Editing an antibody against replication protein A 14 kDa subunit B

A lysine stands out from one strand of this site, its positive charge set among glutamines, a glutamate and branched hydrophobic side chains. It belongs to the target, replication protein A 14 kDa subunit B from flowering plants (Mesangiospermae), and the binder is an antibody Fv. All structures and outcomes here are computed, not measured.

Target sequence: MDTSNPAVFVNMELLRMYVGRKVRAVIQVIRSEGGVIIGKSTDEQQLVIKGTPPSFPLTTFVEVIGIADSNQSIRAEIWTNFGDTFDTYAYNQLCQLANGEYKHLFL

Starting design: VH: QVQLVQSGAEVKKPGASVKVSCKAFGYTFTKDYIHWVRQAPGQGLEWVGWIKARNGRTNYAQKFQGRVTMTRDTSISTAYMELSRLRSDDTAVYYCARNRDSSFALDIWGQGTMVTVSS VL: DIQMTQSPSSVSASVGDRVTIACRASESIYNSLNWYQQRPGKAPQLLIYAADKLESGVPSRFSGSGSGTDFTLTINSLQPEDFATYYCQQSLGKPYTFGGGTKLEIK

Structure prediction before any mutation:
């Protein structure tokens, strides 16, 4: 794992500010189509996950780490199952902290 | 079985506000979103916004930001759309519609509420 | 905003005909495209979601295809009840814009 360029915690609203950067996000998997996964962000917008999915089955909630390649898509490198329930409210609070006055603790 | 039932037609003057209701039957109201879509006479469909029934979070089209307020009352499975500072080009049929989470499509529509804005 | 362009704006056809309606997005929406039918004086009804998936209860003579920016709705063996206006809608990003509609009329 490359630790020299830590992934920024994002939800959909924050993703737009980090195009071209390494990000991490939690998504609810909705469907697969044409080599991508369509997911719902923790702030309830659709986003597109590109890249080869892992060989293991995905749970409903998955963390992806990858490059934000548009204001609505991530090219995923790392996938981590988070199970079939997830506290999206808490995650959005984490995203705000990680990108606000406490940003220095996450970098 | 599954349906959305809207409040009746409204006639308003320019500058007034209107509040349209949308009551859900036959499904778990709090699992899904309610979208509002309008259609001016003889025209196409225009997306206004959505509300998530569970938590009241909203998203509005920029065109309506500042004039539209969407709310819900989960105890009576009812969503509301209020549009303020009405003008004649707000004359339209206003529909509520359910967003089914797995498809992001509007699978159940209310019957529509005609709102007429005239002097 | 993602613009959705439908063509033709109207079409005349006979019962039994095959009709194709086109929808184009101003940028890729992947397969996040829905089709609706609206009969005169009625609310719209969902026909197709995710570009090519038939909604429950919709006759199999309706089909959708396409991905990215170019999509089609096809009606095989047109029936009297199919005379209506058809709308596409992108569901990838807000505002969730509709096409201008295609009115299908009896010849």
């Amino acid at each position: 794992m490359d630790t020299s360029n830590p992934a920024v915690f994002v939800n959909m609203e924050l993703l737009r500010m980090y195009v071209g950067r390494k990000v991490r996000a939690v998504i609810q998997v909705i469907r697969s189509e044409g080599g991508v996964i369509i997911g719902k962000s923790t702030d309830e917008q659709q986003l597109v996950i590109k890249g080869t999915p892992p060989s293991f089955p995905l749970t409903t909630f998955v963390e992806v780490i990858g490059i934000a390649d548009s204001n609505q898509s991530i090219r995923a490198e790392i996938w981590t199952n988070f199970g079939d329930t997830f506290d999206t409210y808490a995650y959005n609070q984490l995203c705000q902290l990680a990108n606000g006055e406490y940003k220095h603790l996450f970098l | 079985q599954v349906q959305l039932v809207q409040s009746g037609a409204e006639v308003k003057k320019p500058g007034a506000s209107v509040k349209v209701s949308c009551k859900a039957f036959g499904y778990t109201f709090t699992k899904d979103y309610i979208h509002w879509v309008r259609q001016a006479p003889g025209q196409g469909l225009e997306w206004v916004g959505w509300i998530k029934a569970r938590n009241g979070r909203t998203n509005y089209a920029q065109k309506f930001q500042g004039r539209v307020t969407m709310t819900r009352d989960t105890s009576i499975s009812t969503a509301y759309m209020e549009l303020s500072r009405l003008r004649s080009d707000d004359t339209a049929v206003y529909y509520c519609a359910r967003n089914r989470d797995s498809s992001f499509a509007l699978d159940i529509w209310g019957q529509g509420t005609m709102v007429t804005v005239s002097s | 905003d993602i613009q959705m362009t439908q063509s033709p704006s109207s079409v005349s056809a006979s019962v039994g005909d095959r009709v194709t309606i086109a929808c184009r997005a101003s940028e890729s929406i992947y397969n996040s495209l829905n089709w609706y039918q609206q009969r005169p004086g009625k609310a719209p009804q969902l026909l197709i979601y995710a570009a090519d998936k038939l909604e429950s209860g919709v006759p199999s003579r309706f089909s959708g295809s396409g991905s990215g920016t170019d999509f089609t709705l096809t009606i095989n063996s047109l029936q009297p009840e199919d005379f209506a206006t058809y709308y596409c809608q992108q569901s990838l990003g807000k505002p969730y814009t509709f096409g201008g509609g295609t009115k299908l009329e009896i010849k």

Antibody residues carry H: for the heavy chain or L: for the light chain, and residues without a prefix belong to the target. Numbering runs sequentially along each chain and follows no antibody scheme.

At the start, H:Asp101 forms a salt bridge with that lysine, Lys40, and H:Lys52 forms one with Glu44. H:Tyr33 hydrogen-bonds to both target residues, while H:Phe104 rests against Ile30, Lys40 and Gln46. Each round edits the working design, meaning the best so far, and is compared with it.

1. Does L:Asn31Asp/L:Leu92Met send predicted binding up, down or flat? Up. In CDR-L1, L:Asp31 trades hydrogen bonds to Arg31 and Glu33 for a salt bridge with Arg31, though it sits near the like charge of Glu33. In CDR-L3, flexible L:Met92 keeps the backbone hydrogen bond to Gln72 and adds packing against Gln46, Val48 and Gln72. H:Asp101 also gains a backbone hydrogen bond with Lys40. Charge pairing or closer packing could explain the gain, and both edits are kept.

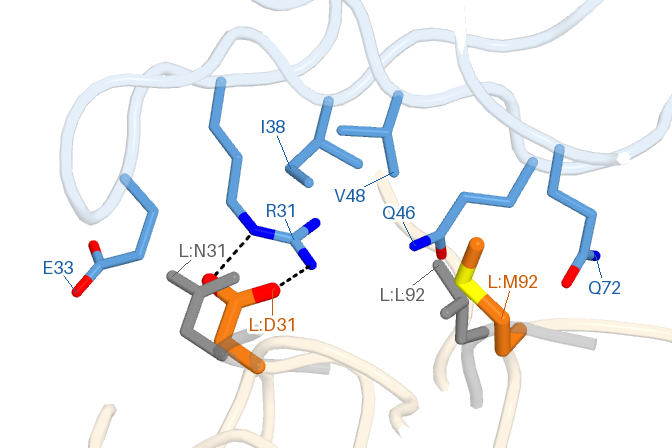
L:Asn31Asp/L:Leu92Met near Arg31, Glu33, Gln46, Val48 and Gln72, with old side chains gray, new ones orange and target residues blue. Dashes in these pictures mark polar contacts in a single prediction; a bond that most other predictions lack is treated as absent in the text.

2. Is L:Tyr96Trp a predicted upgrade over the working design? Yes, it's an upgrade. The CDR-L3 tyrosine only grazes Glu44, and the tryptophan has no lasting target contact. However, H:Phe104 now also lies against Ile38 and Gly39, so the larger ring may act indirectly by shifting CDR-H3. The edit is carried forward.

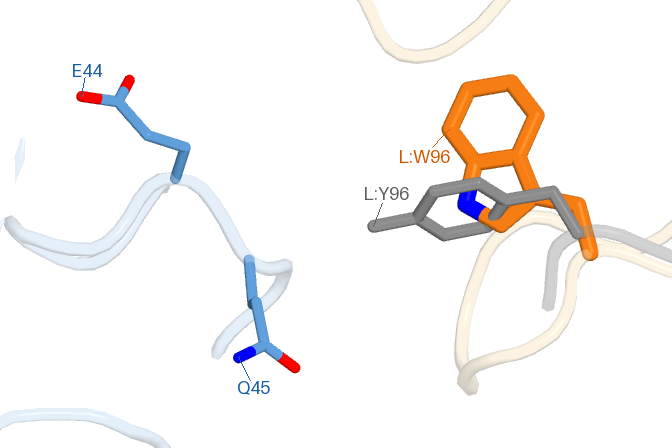
L:Tyr96Trp with target Glu44 and Gln45.

3. How is H:Tyr33Ser/L:Tyr30Phe expected to bind compared with the working design? Far more weakly. In CDR-H1, the short serine loses the tyrosine's hydrogen bonds to Lys40 and Glu44 and its packing against Glu44. L:Phe30 still meets Val48 and Lys50 but has no hydroxyl to bond with the lysine. H:Asp101 also loses hydrogen bonds to Gln28 and Lys40. Shedding polar contacts without replacements is a plausible cause, though the round cannot separate the edits. Neither is kept.

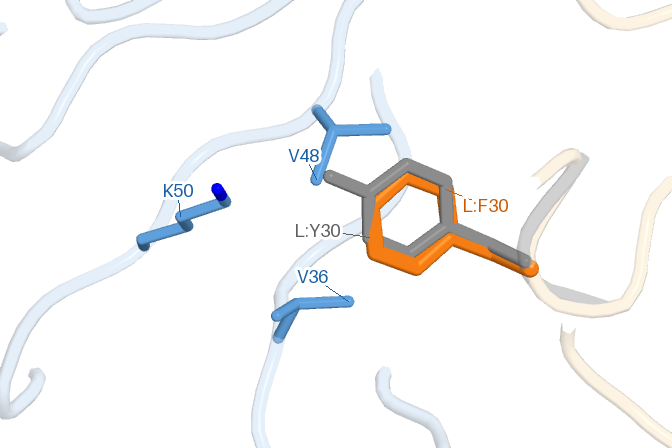
L:Tyr30Phe with target Val36, Val48 and Lys50.

4. Up, down or flat: where does L:Tyr30Phe/L:Gly93Pro/L:Lys94Phe take modelled binding? Up. The ring of L:Phe30 leaves Lys50 for Val36, Ile38 and Val48, a hydrophobic patch suited to a nonpolar side chain. L:Phe94 lies against Glu44 and Gln45, where the lysine has no stable contact. L:Pro93 brushes Gln45 instead of Gln72 and may stiffen CDR-L3. No single edit can claim the gain, and all three enter the working design.

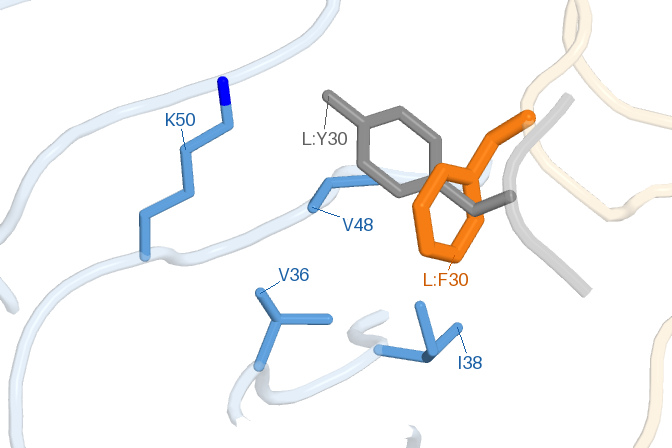
L:Tyr30Phe with target Val36, Ile38, Val48 and Lys50.

5. Is H:Lys52Asn/H:Ser102Phe/L:Met92Gln an upgrade for predicted binding? No, it's a large downgrade. In CDR-H2, H:Asn52 reduces the salt bridge with Glu44 to a hydrogen bond. H:Phe102, like the serine, only skims Ile30. L:Gln92 retains the packing against Gln46 and Gln72 and adds hydrogen bonds to both, but such bonds may not repay the cost of pulling an amide out of water. The lost charge is another possible cause. The edits are dropped.

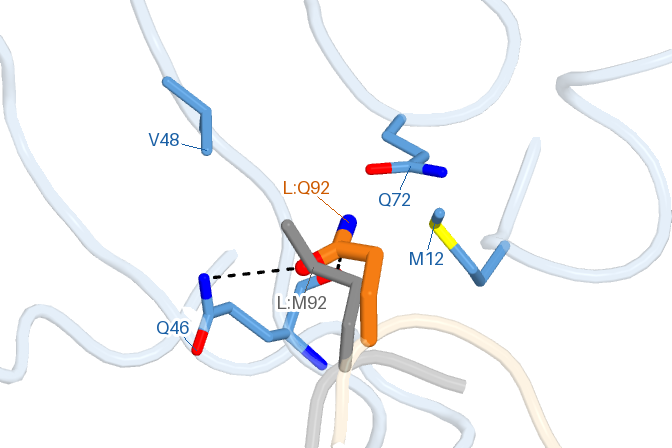
L:Met92Gln with target Met12, Gln46, Val48 and Gln72.

6. How does H:Lys52Val compare with the working design? It is predicted to bind much more weakly. Short, uncharged valine hardly reaches Glu44, so the lysine's salt bridge disappears. H:Arg54 pairs with Glu44 instead, but H:Asp101 ends up near that like charge and loses hydrogen bonds to Gln28 and Lys40. This lone edit suggests that H:Lys52 helps position the surrounding interface, so the lysine stays.

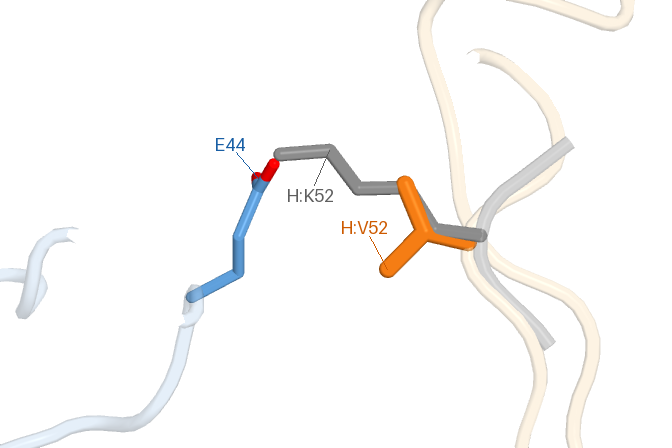
H:Lys52Val with target Glu44, the old binder laid onto the new pose.

7. Is computed binding up, down or flat with H:Asp101Asn/L:Ser91Ala? Roughly flat. In CDR-H3, H:Asn101 gives up the hydrogen bond to Gln28 and the salt bridge, yet holds Lys40 through side-chain and backbone hydrogen bonds. Both L:Ser91 and L:Ala91 make only glancing contact with Gln46. A neutral polar partner for Lys40 appears adequate, but the working design is unchanged.

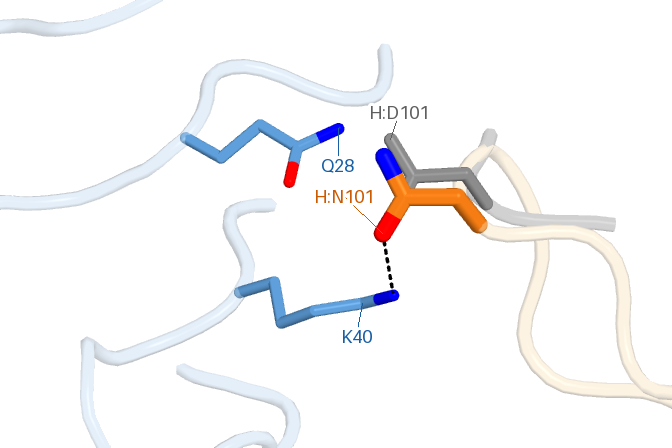
H:Asp101Asn with target Gln28 and Lys40.

8. Is H:Leu106Phe an upgrade over the working design? No, it's a predicted downgrade. Neither side chain makes sustained contact with the target, so the contacts do not explain the result. The bulkier ring might disturb how CDR-H3 sits within the antibody. Leucine is retained.

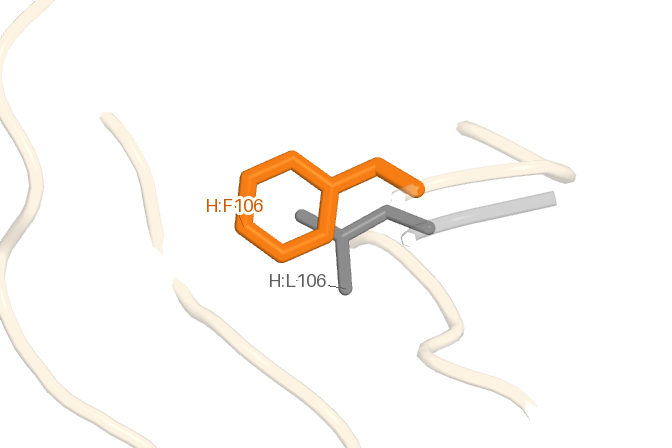
H:Leu106Phe, with no target residue close enough to draw.

9. How is H:Ser102Thr expected to bind relative to the working design? About equally well. Serine grazes Ile30, and threonine, with its extra methyl group, grazes Gln28 as well. Such faint contacts probably contribute little, and the edit is not adopted.

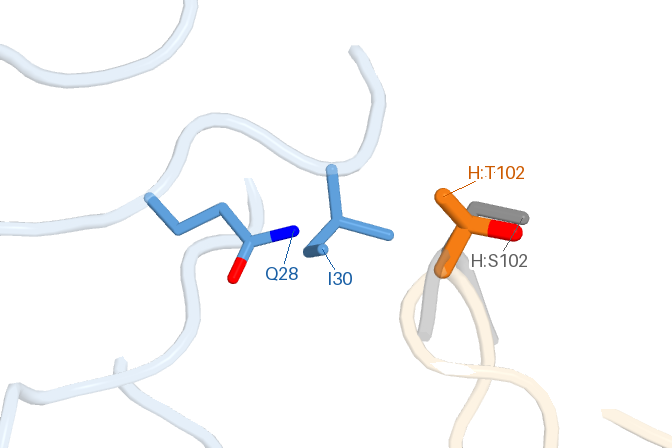
H:Ser102Thr with target Gln28 and Ile30.

10. Does H:Trp50Asn/L:Lys53Glu/L:Phe94Tyr leave predicted binding up, down or flat? Down, by a wide margin. H:Asn50 loses the tryptophan's packing against Glu44, and L:Tyr94 also leaves Glu44 while staying against Gln45. In CDR-L2, reversing the charge of L:Lys53 removes a like-charge approach to Arg31 but also the salt bridge with Glu33. Elsewhere, H:Tyr33 lets go of Lys40, and L:Phe30 of Ile38. Uncovering one glutamate and unpairing another could both matter. All three edits are discarded.

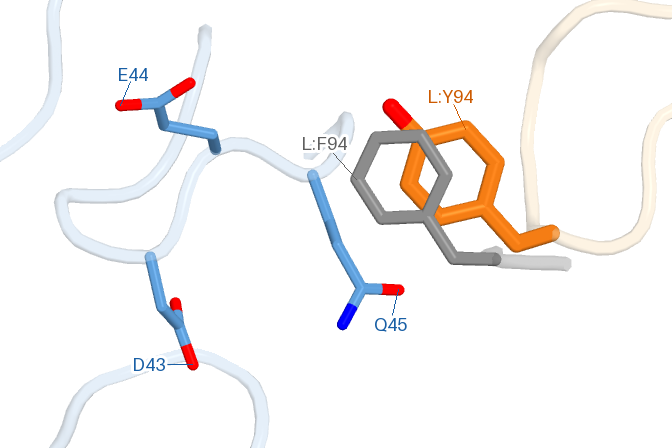
L:Phe94Tyr with target Asp43, Glu44 and Gln45.

11. Is H:Asp101Asn/H:Ser102Thr an upgrade for modelled binding? No, it's a sideways move. H:Asn101 again exchanges the Lys40 salt bridge for a hydrogen bond, keeps the backbone bond and releases Gln28. H:Thr102 only brushes Gln28 and Ile30. As in rounds 7 and 9, these small polar changes seem tolerated, and the working design stands.

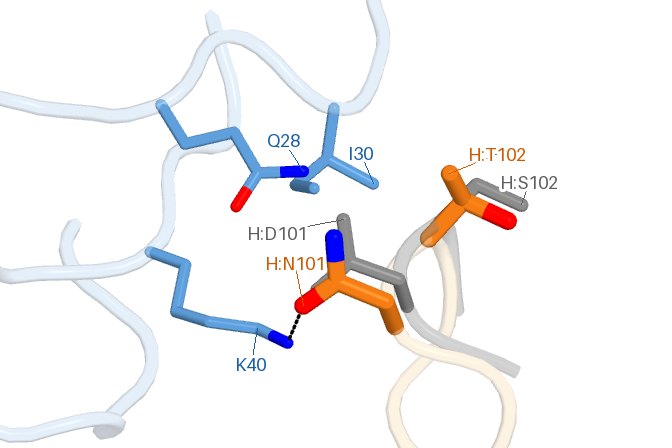
H:Asp101Asn/H:Ser102Thr with target Gln28, Ile30 and Lys40.

12. How does H:Tyr33Ser/H:Ala53Pro/H:Asn55Asp compare with the working design? It is predicted to bind about as well. H:Ser33 again loses Lys40 and Glu44, and H:Asp101 loses its salt bridge. H:Pro53, like the alanine, has no firm target contact. However, H:Asp55 now reaches Tyr89 on a target helix, H:Lys52 presses against Glu44, and H:Arg57 hydrogen-bonds to the backbone of Thr42. These CDR-H2 gains may offset the missing tyrosine, which would explain the contrast with round 3. The edits are set aside.

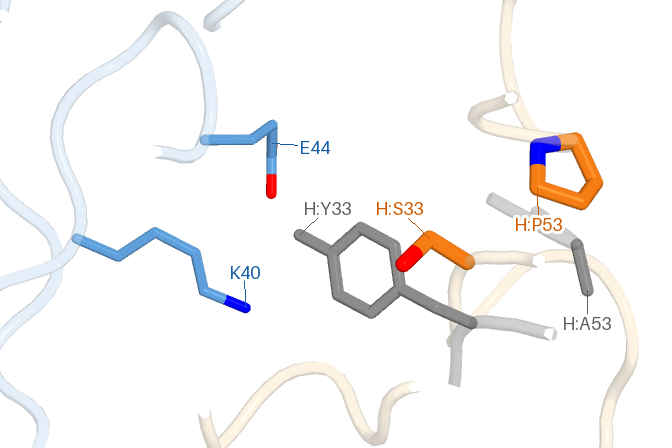
H:Tyr33Ser/H:Ala53Pro with target Lys40 and Glu44.

13. Up, down or flat: what is the predicted effect of H:Asp101Gly/L:Asp31Ala on binding? Sharply down. H:Gly101 keeps only the backbone hydrogen bond with Lys40, losing the salt bridge and the bond to Gln28. L:Ala31 cannot pair with Arg31 and scarcely meets Glu33. Both basic target residues lose a polar partner, and either loss may contribute, as may a looser loop with glycine. Both aspartates stay.

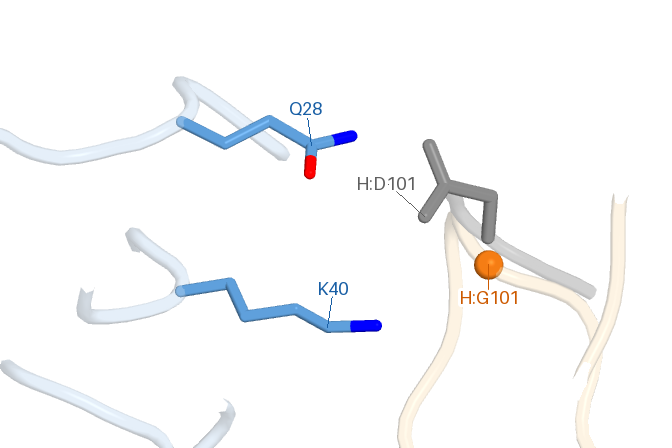
H:Asp101Gly with target Gln28 and Lys40.

14. Is H:Asp101Ile/L:Pro93Lys a predicted upgrade? No, it's a downgrade. H:Ile101 preserves the backbone hydrogen bond with Lys40, but its nonpolar side chain cannot bond with Lys40 or Gln28. L:Lys93 rests against Gln72, whereas proline lightly touches Gln45. The cost could come from the missing polar group, the loss of proline's rigidity or both. Neither edit is kept.

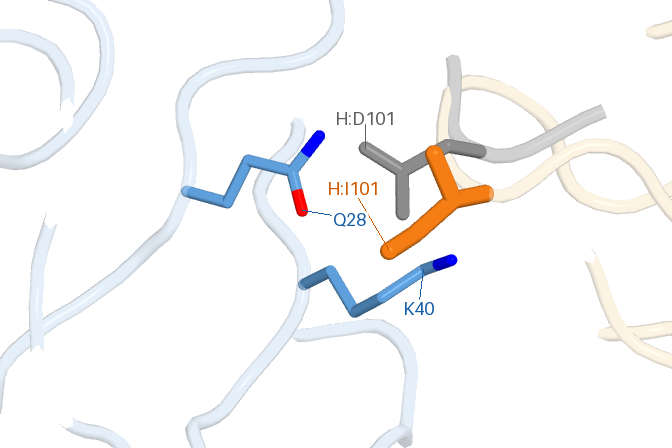
H:Asp101Ile with target Gln28 and Lys40.

15. How is H:Lys52Asn/H:Ser102Trp expected to bind compared with the working design? More weakly. H:Asn52 again offers Glu44 a hydrogen bond in place of a salt bridge, and H:Asp101 loses its bond to Gln28. Despite its size, H:Trp102 only skims Ile30, as serine does. Alongside rounds 5 and 6, this points toward the lost lysine, although a cost from the large ring is possible. The edits are dropped.

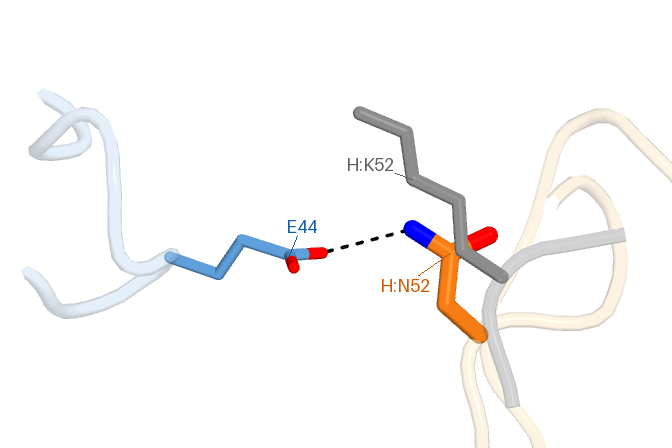
H:Lys52Asn with target Glu44.

The best design overall is the working design from round 4, which carries L:Tyr30Phe/L:Asn31Asp/L:Leu92Met/L:Gly93Pro/L:Lys94Phe/L:Tyr96Trp and the original heavy chain. It is predicted to bind far better than the start, and its interface is modelled with confidence.

Final design: VH: QVQLVQSGAEVKKPGASVKVSCKAFGYTFTKDYIHWVRQAPGQGLEWVGWIKARNGRTNYAQKFQGRVTMTRDTSISTAYMELSRLRSDDTAVYYCARNRDSSFALDIWGQGTMVTVSS VL: DIQMTQSPSSVSASVGDRVTIACRASESIFDSLNWYQQRPGKAPQLLIYAADKLESGVPSRFSGSGSGTDFTLTINSLQPEDFATYYCQQSMPFPWTFGGGTKLEIK

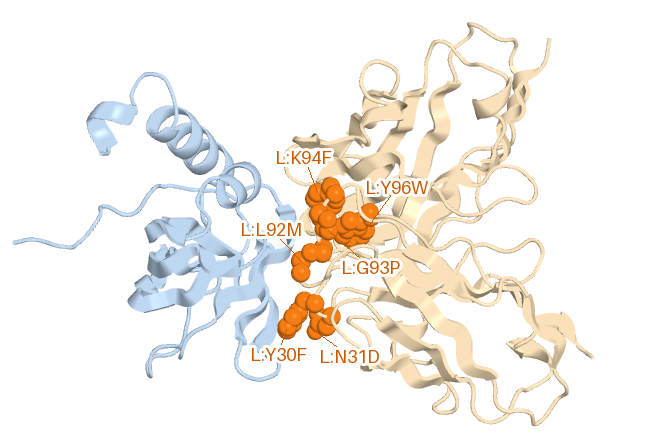
The whole final complex, with the target pale blue, the binder pale orange and side chains that differ from the start as orange spheres.

The predictions favor a binder that meets the target's charges with complementary side chains. Glu44 is best served by a positive H:Lys52, accompanied by H:Arg57 and the aromatic rings of H:Tyr33, H:Trp50 and L:Phe94, although changes in CDR-H2 may compensate for losing the tyrosine. Lys40 takes a small polar partner, H:Asp101 or H:Asn101, with H:Phe104 packed alongside. Arg31 pairs with acidic L:Asp31, and Glu33 with basic L:Lys53.

The favored light chain also supplies nonpolar packing, with L:Phe30 on Val36, Ile38 and Val48, and L:Met92 along Gln46 and Gln72. L:Pro93 and L:Trp96 may support the loops. Most of these preferences come from grouped edits, and only those for H:Lys52, H:Leu106 and L:Trp96 rest on isolated changes.

The predictions argue against removing the charge of H:Lys52, replacing H:Asp101 with glycine or a hydrophobic residue, and stripping the rings around Glu44 without new contacts in return. They also give no support to aromatic bulk in place of H:Ser102 or H:Leu106, where it finds little or no target surface.